The target is a Pcc1-like subunit of the KEOPS complex from a Candidatus Bathyarchaeota archaeon. The binding site spans a helical stretch, a neighboring strand and the loop between them, mixing hydrophobic side chains with several lysines.

Target sequence: MSTKELRKITVEIPFKNEDTALIIYKSILPEITNKKSRRNQVKAKIKNNKIILAFYSRKTTMIRALCNSYIRWILSIVKVLEVLSQ

Starting nanobody: QVQLVESGGGLVQAGGSLRLSCAVSGRTAIIVIVGWFRQAPGKEREFVAGINLNIGRTYVADSAKGRFTISRDNAKNSVYLQMDSLKPEDTALYYCAASPTVDSRGLVDEDDFAYWGQGTQVTVSS

Co-folded model of the target and the binder:
């Protein structure tokens, strides 16, 4: 129906197993639903051992910043999980 | 794999009440949103109410505001739709649906609901 003016990038992040993916997914959910006053949007889905993130913004530089922010955050959680399992 | 089973539908007089239940089973941990939709004969399926299981926020369509309440029972993996002050125009097949997807609103569009129940009939007579 309507044409979206937002640009979109989809990122699929695979994890070692489904349990790891689920733990990471649950950890990032609160940030995804955090109130935003701007046009930046994030959609998240879990499927098997993957988390699928879609980033929407009018500007490619904003999409890159959003994406990098989430990837860095997810990597931090992964590192914590590695330490706790040792 | 997630299964949804609706119950609680039936025949009720206008002004009456019904409580629909949606039992969610299988890999329930991946589900973020549970919603209720309805479809009356000759009409498109429409959103009725939804709940984000992670933040507890509820959403109710304008046509149902003040009359319908959505809630959950964490222990039973169940979501309920309490329907009060029922009208003949509420007559429809009611579907429970679940989503492993979430967007920045804390909800998703109908197309993102990946799992659907078979539906339970609600008929409101005058």
């Amino acid at each position: 129906m309507s044409t979206k003016e937002l640009r979109k990038i989809t990122v699929e992040i695979p994890f070692k197993n489904e349990d790891t993916a689920l733990i990471i997914y649950k950890s990032i959910l609160p940030e995804i639903t955090n109130k935003k006053s701007r046009r930046n949007q994030v959609k998240a889905k879990i499927k098997n051992n993957k988390i699928i993130l879609a980033f929407y913004s009018r500007k490619t530089t904003m999409i890159r910043a959003l994406c990098n922010s989430y990837i860095r955050w997810i990597l931090s959680i992964v590192k914590v999980l590695e330490v706790l399992s040792q | 794999q997630v299964q949804l089973v609706e119950s609680g539908g039936g025949l009720v007089q206008a002004g009456g009440s019904l409580r629909l239940s949606c039992a969610v089973s299988g890999r329930t941990a991946i589900i973020v949103i549970v919603g209720w939709f309805r479809q009356a004969p000759g009409k498109e399926r429409e959103f009725v109410a939804g709940i984000n299981l992670n933040i507890g926020r509820t959403y109710v369509a304008d046509s149902a505001k003040g009359r319908f309440t959505i809630s959950r029972d964490n222990a039973k993996n169940s979501v309920y739709l309490q329907m009060d002050s029922l009208k003949p125009e509420d007559t429809a097949l009611y579907y429970c649906a679940a989503s492993p997807t979430v967007d920045s609103r804390g909800l998703v569009d109908e197309d993102d609901f990946a799992y659907w129940g078979q539906g339970t009939q609600v008929t409101v007579s005058s």

All structures and effects on binding come from modeling, and none was tested by experiment. Residues are numbered sequentially along each chain, without an antibody numbering scheme.

In the starting design, the nanobody's CDR1 and CDR2 loops lay mainly against the helical stretch. CDR3 ran along the strand, with V102 and S104 forming backbone hydrogen bonds to target A44 and V42. Every candidate carried two edits to the best design so far.

The first candidate combined R27G and D103E. R27 in CDR1 had formed a salt bridge with target E18, and D103 in CDR3 had rested against target K43. Predicted binding was much weaker. G27 made no stable contact, while the longer E103 hydrogen-bonded to target Q41. Losing the salt bridge may have contributed, but either edit could have been costly.

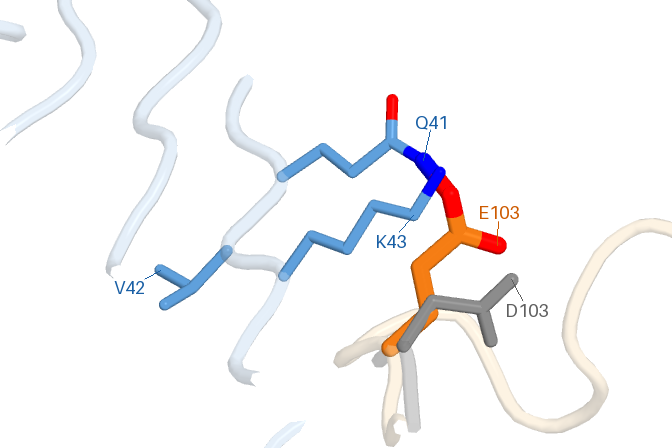
D103E near target Q41, V42 and K43, with the old side chain gray, the new one orange and target residues blue. Dashes in these pictures mark polar contacts in a single prediction; the text follows the consensus of the predictions, so the two can differ.

D103R and D112Y replaced two CDR3 aspartates at target K43, one packed against it and the other salt-bridged to it. The calculation strongly disfavored the pair and found no reliable binding pose. Removing two negative charges and adding a positive one beside a lysine was probably a poor electrostatic match.

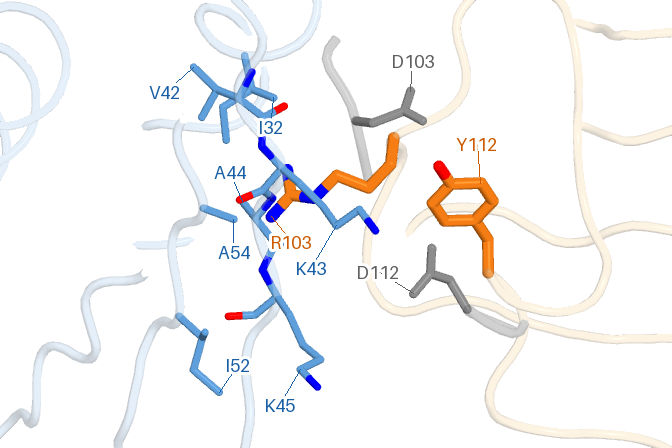
D103R and D112Y laid onto the earlier design's pose, near target V42, K43, A44 and K45.

Next came R57D and T101L. R57 in CDR2 had sat near the like charge of target K35, and T101 in CDR3 had touched target K43 and K45. Predicted affinity was lower. D57 found no steady partner, L101 touched the same two lysines, and binder N54 left target L29. The charge reversal thus yielded no salt bridge, though the cause of the decline was unclear.

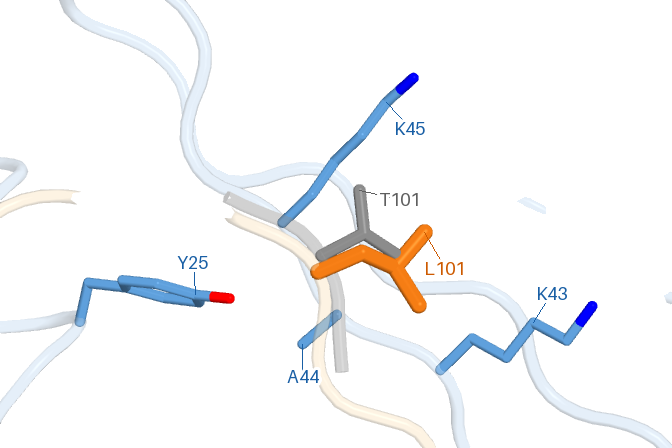
T101L beside target Y25, K43, A44 and K45.

N54H changed a CDR2 residue that lay on target L29, and V108T changed a CDR3 residue with no regular contact. This candidate was predicted to bind more tightly and became the best design so far. H54 stayed on L29, T108 grazed target K43, and binder V102 gained contacts with target L29, T33 and A44. A better-seated CDR3 might explain the gain, although V102 also gained contacts in disfavored candidates.

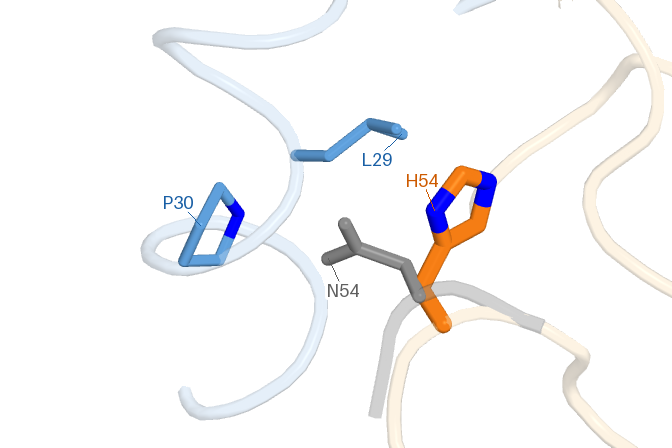
N54H beside target L29 and P30.

T108S and D112T altered that light contact with target K43 and the salt bridge to the same lysine. Predicted affinity was far lower, and the model could not place the nanobody with confidence. As with D112Y, loss of the negative charge was a plausible cause, though position 112 was never changed alone.

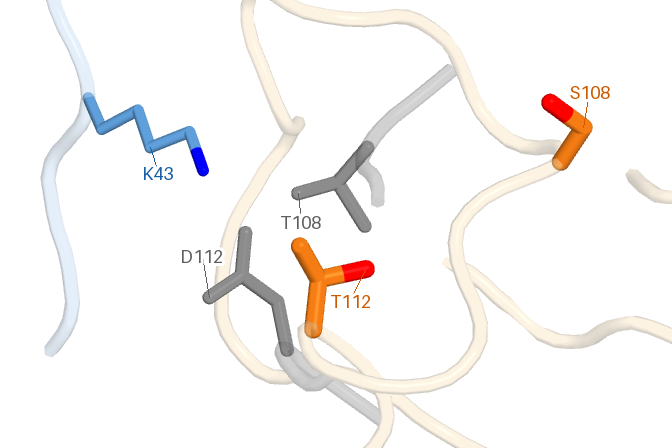
D112T and T108S laid onto the earlier design's pose, near target K43.

T101P was paired with D103S. Both old residues had touched target K43, and D103 had also hydrogen-bonded to target Q41. The candidate was predicted to bind much more weakly, with no dependable pose. Proline restricts the backbone and lacks an amide hydrogen, so it may have disturbed the strand pairing, while serine removed a charge near K43.

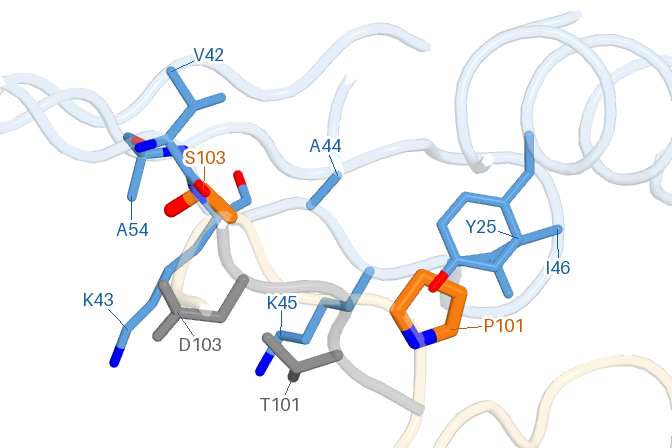
D103S and T101P laid onto the earlier design's pose, near target Y25 and V42 through I46.

T101V and A114D changed the threonine on target K43 and a CDR3 alanine with no lasting contact. The calculation favored them, and both were carried forward. V101 packed against target K43 and K45, and D114 formed a salt bridge with K45. Valine keeps threonine's branched shape, which suits an extended backbone, and can cover the hydrocarbon part of a lysine. Either this packing or the new charge pair could have helped.

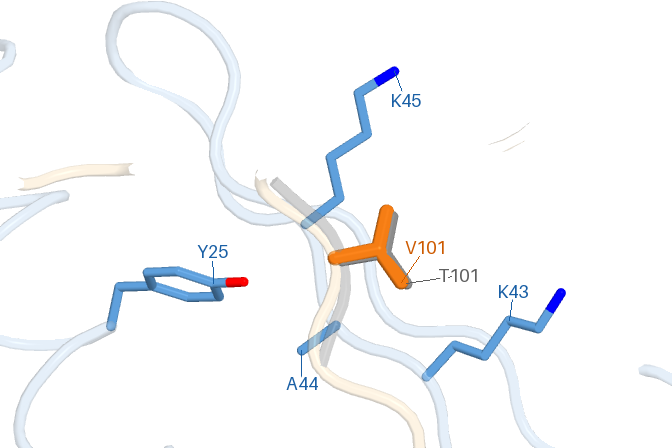
T101V beside target Y25, K43, A44 and K45.

Another candidate joined R27V to D103E, replacing the arginine paired with target E18 and the aspartate at target Q41 and K43. Predicted binding was far weaker, and the pose was uncertain. Glutamate kept the negative charge, so the missing R27 salt bridge, the extra length at 103, or both were the likely problem.

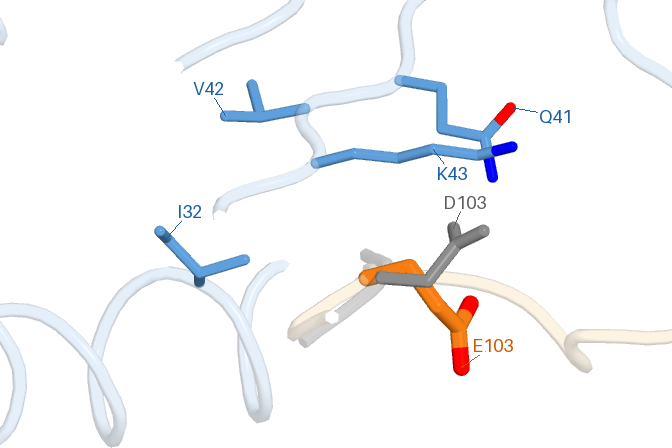
D103E near target I32, Q41, V42 and K43.

H54Y and D103S followed. H54 had only brushed target L29 and P30, while D103 still engaged target Q41 and K43. The pair was strongly disfavored by the calculation. Y54 packed against target K26 and L29 and hydrogen-bonded to K26, and S103 kept a hydrogen bond to Q41 but left K43. The new contacts apparently could not offset the lost charge or the cost of fitting a larger ring.

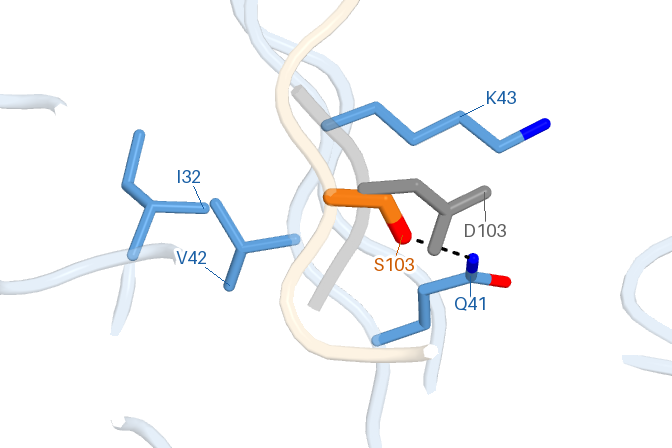
D103S near target I32, Q41, V42 and K43.

I30S and R57S replaced a CDR1 isoleucine lying on target I46 and an arginine that by then had no steady contact. Predicted affinity was lower. S30 only skimmed target L22 and I46, S57 found no partner, and binder D103 lost its hydrogen bond to target Q41. A small polar residue probably covered this hydrophobic patch less well than isoleucine.

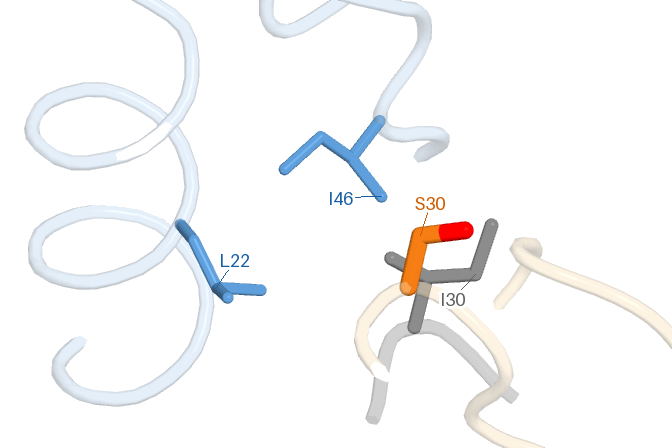
I30S beside target L22 and I46.

With I30R and R105G, the same isoleucine on target I46 changed along with a CDR3 arginine that touched target Q41 and hydrogen-bonded to the backbone of target R38. The result was predicted to bind far more weakly. R30 kept the I46 contact and added a salt bridge to target E18 and a hydrogen bond to the backbone of target N48, but G105 hardly reached Q41. Losing the R38 bond and loosening CDR3 with glycine may have outweighed those additions.

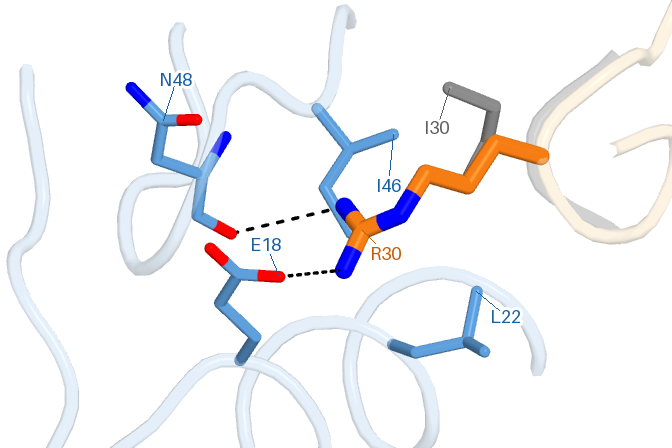
I30R among target E18, L22, I46 and N48.

P100D and R105T also changed that arginine at target R38 and Q41, together with a CDR3 proline that touched target K45 and hydrogen-bonded through its backbone to target Y25. Predicted binding was again much weaker. D100 kept both contacts and added a salt bridge to K45, while T105 retained only the Q41 packing. Proline's rigidity or arginine's reach may have been worth more than the extra charge pair.

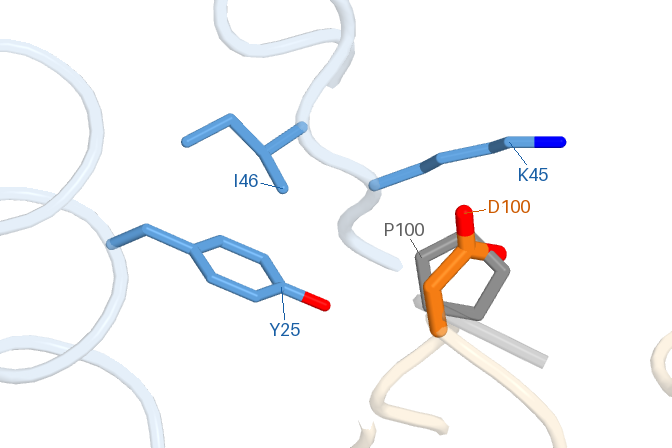
P100D beside target Y25, K45 and I46.

S104Y and R105H changed neighbors in CDR3. S104 had touched target K35 and made two hydrogen bonds to the backbone of target V42, and R105 had engaged target R38 and Q41. The calculation heavily disfavored this candidate, and no trustworthy pose emerged. Tyrosine was probably too bulky so close to the strand, and histidine too short to stand in for arginine.

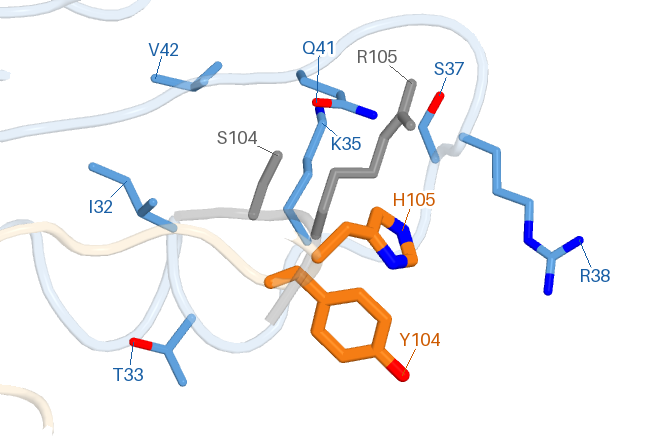
S104Y and R105H near target I32, K35, R38, Q41 and V42.

I33T in CDR1 and R57S in CDR2 replaced two residues without steady target contacts. Predicted affinity was higher, making this the best design so far. The new threonine still made no regular contact, and S57 just reached target T33. Binder N52 gained a contact with target T33 and I55 with target P30, while I30 left target I46. The effect may have been indirect, through loop positioning, and the contacts did not reveal which edit helped.

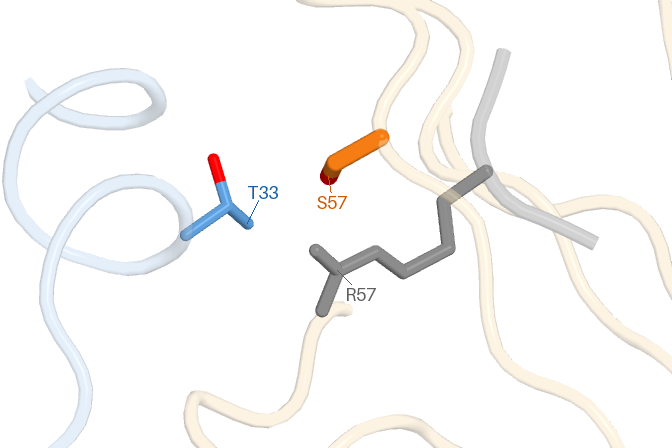
R57S beside target T33.

V32I and H54Y enlarged a CDR1 valine on target Y25 and L29 and the histidine on target L29 and P30. This candidate was predicted to bind more weakly. Both new residues kept those contacts and Y54 added target K26, but binder N52 and V102 lost target T33. The extra bulk may have shifted the loops on the helical surface.

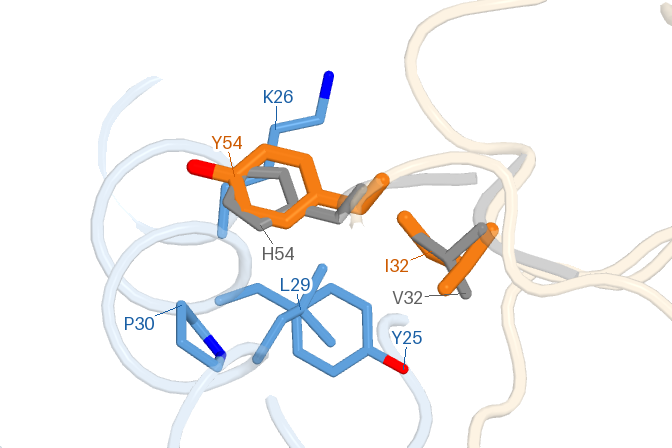
H54Y and V32I against target Y25, K26, L29 and P30.

I55Y and D114W introduced aromatic rings in place of a CDR2 isoleucine on target P30 and T33 and an aspartate now only lightly touching target K45. Predicted affinity was much lower. Y55 lay on target L29 and P30 and left T33, as did binder V102, while W114 merely grazed target K45 and I46. The rings seemed to add little useful packing, and a negative charge near K45 was gone.

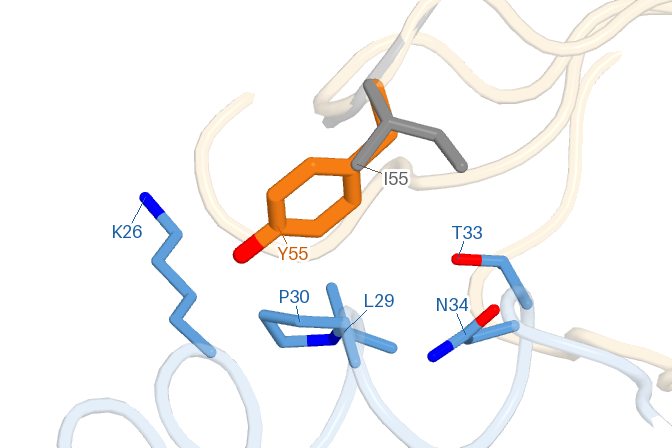
I55Y near target K26, L29, P30, T33 and N34.

D103N and S104D moved a negative charge one place along CDR3. D103 had engaged target Q41 and K43, and S104 had packed on target I32 and V42 while bonding to the V42 backbone. The calculation disfavored the change by a wide margin. N103 lost Q41, and D104 kept the hydrogen bonds but packed on Q41 instead. The charge was probably better placed beside K43 than near hydrophobic side chains and backbone oxygens.

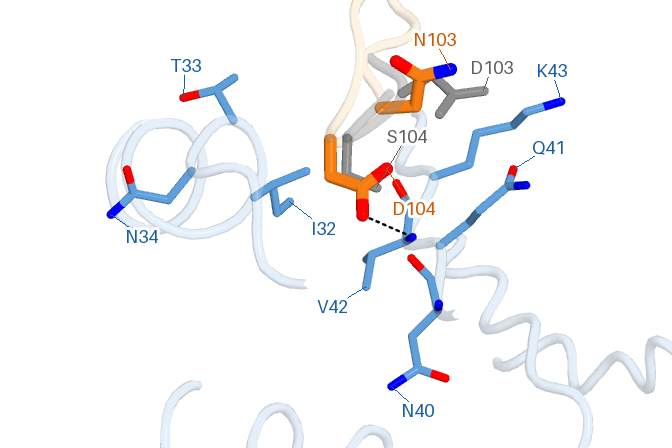
S104D and D103N near target I32, Q41, V42 and K43.

The best design overall carried I33T, N54H, R57S, T101V, V108T and A114D. Its predicted binding was much stronger than that of the starting nanobody, and its interface was modeled with confidence.

Final nanobody: QVQLVESGGGLVQAGGSLRLSCAVSGRTAIIVTVGWFRQAPGKEREFVAGINLHIGSTYVADSAKGRFTISRDNAKNSVYLQMDSLKPEDTALYYCAASPVVDSRGLTDEDDFDYWGQGTQVTVSS

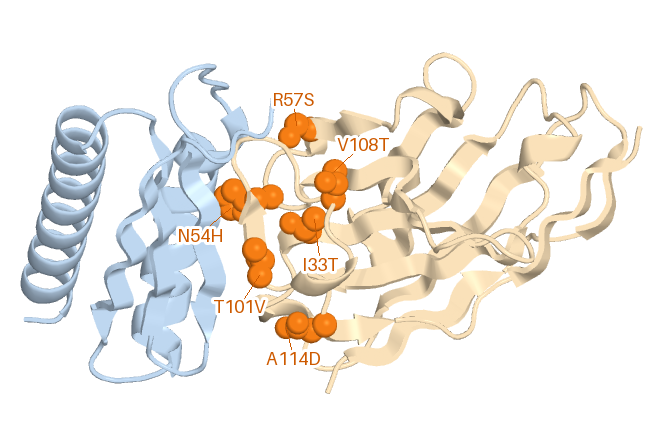
The final complex, with the target pale blue, the binder pale orange and side chains that differ from the start shown as orange spheres.

The predictions favored a binder whose CDR3 paired with the target strand, with hydrophobic V102 bonded to target A44 and small S104 bonded to target V42. Around that core they favored P100 at target Y25, compact V101 across target K43 and K45, and the long reach of R105 toward the backbone of target R38. Charge was best supplied by D103 and D112 at target K43 and by R27 at target E18, with D114 near target K45 a less certain help. On the helical surface from target Y25 to T33, the binder's moderately sized V32, H54 and I55 were preferred.

The changes to avoid were removing those charges, replacing D103 even with a close relative, shortening R105, and adding large aromatics at binder positions 54, 55 or 104. Because edits came in pairs, these preferences remained inferences, and a new salt bridge or hydrogen bond did not by itself ensure stronger predicted binding.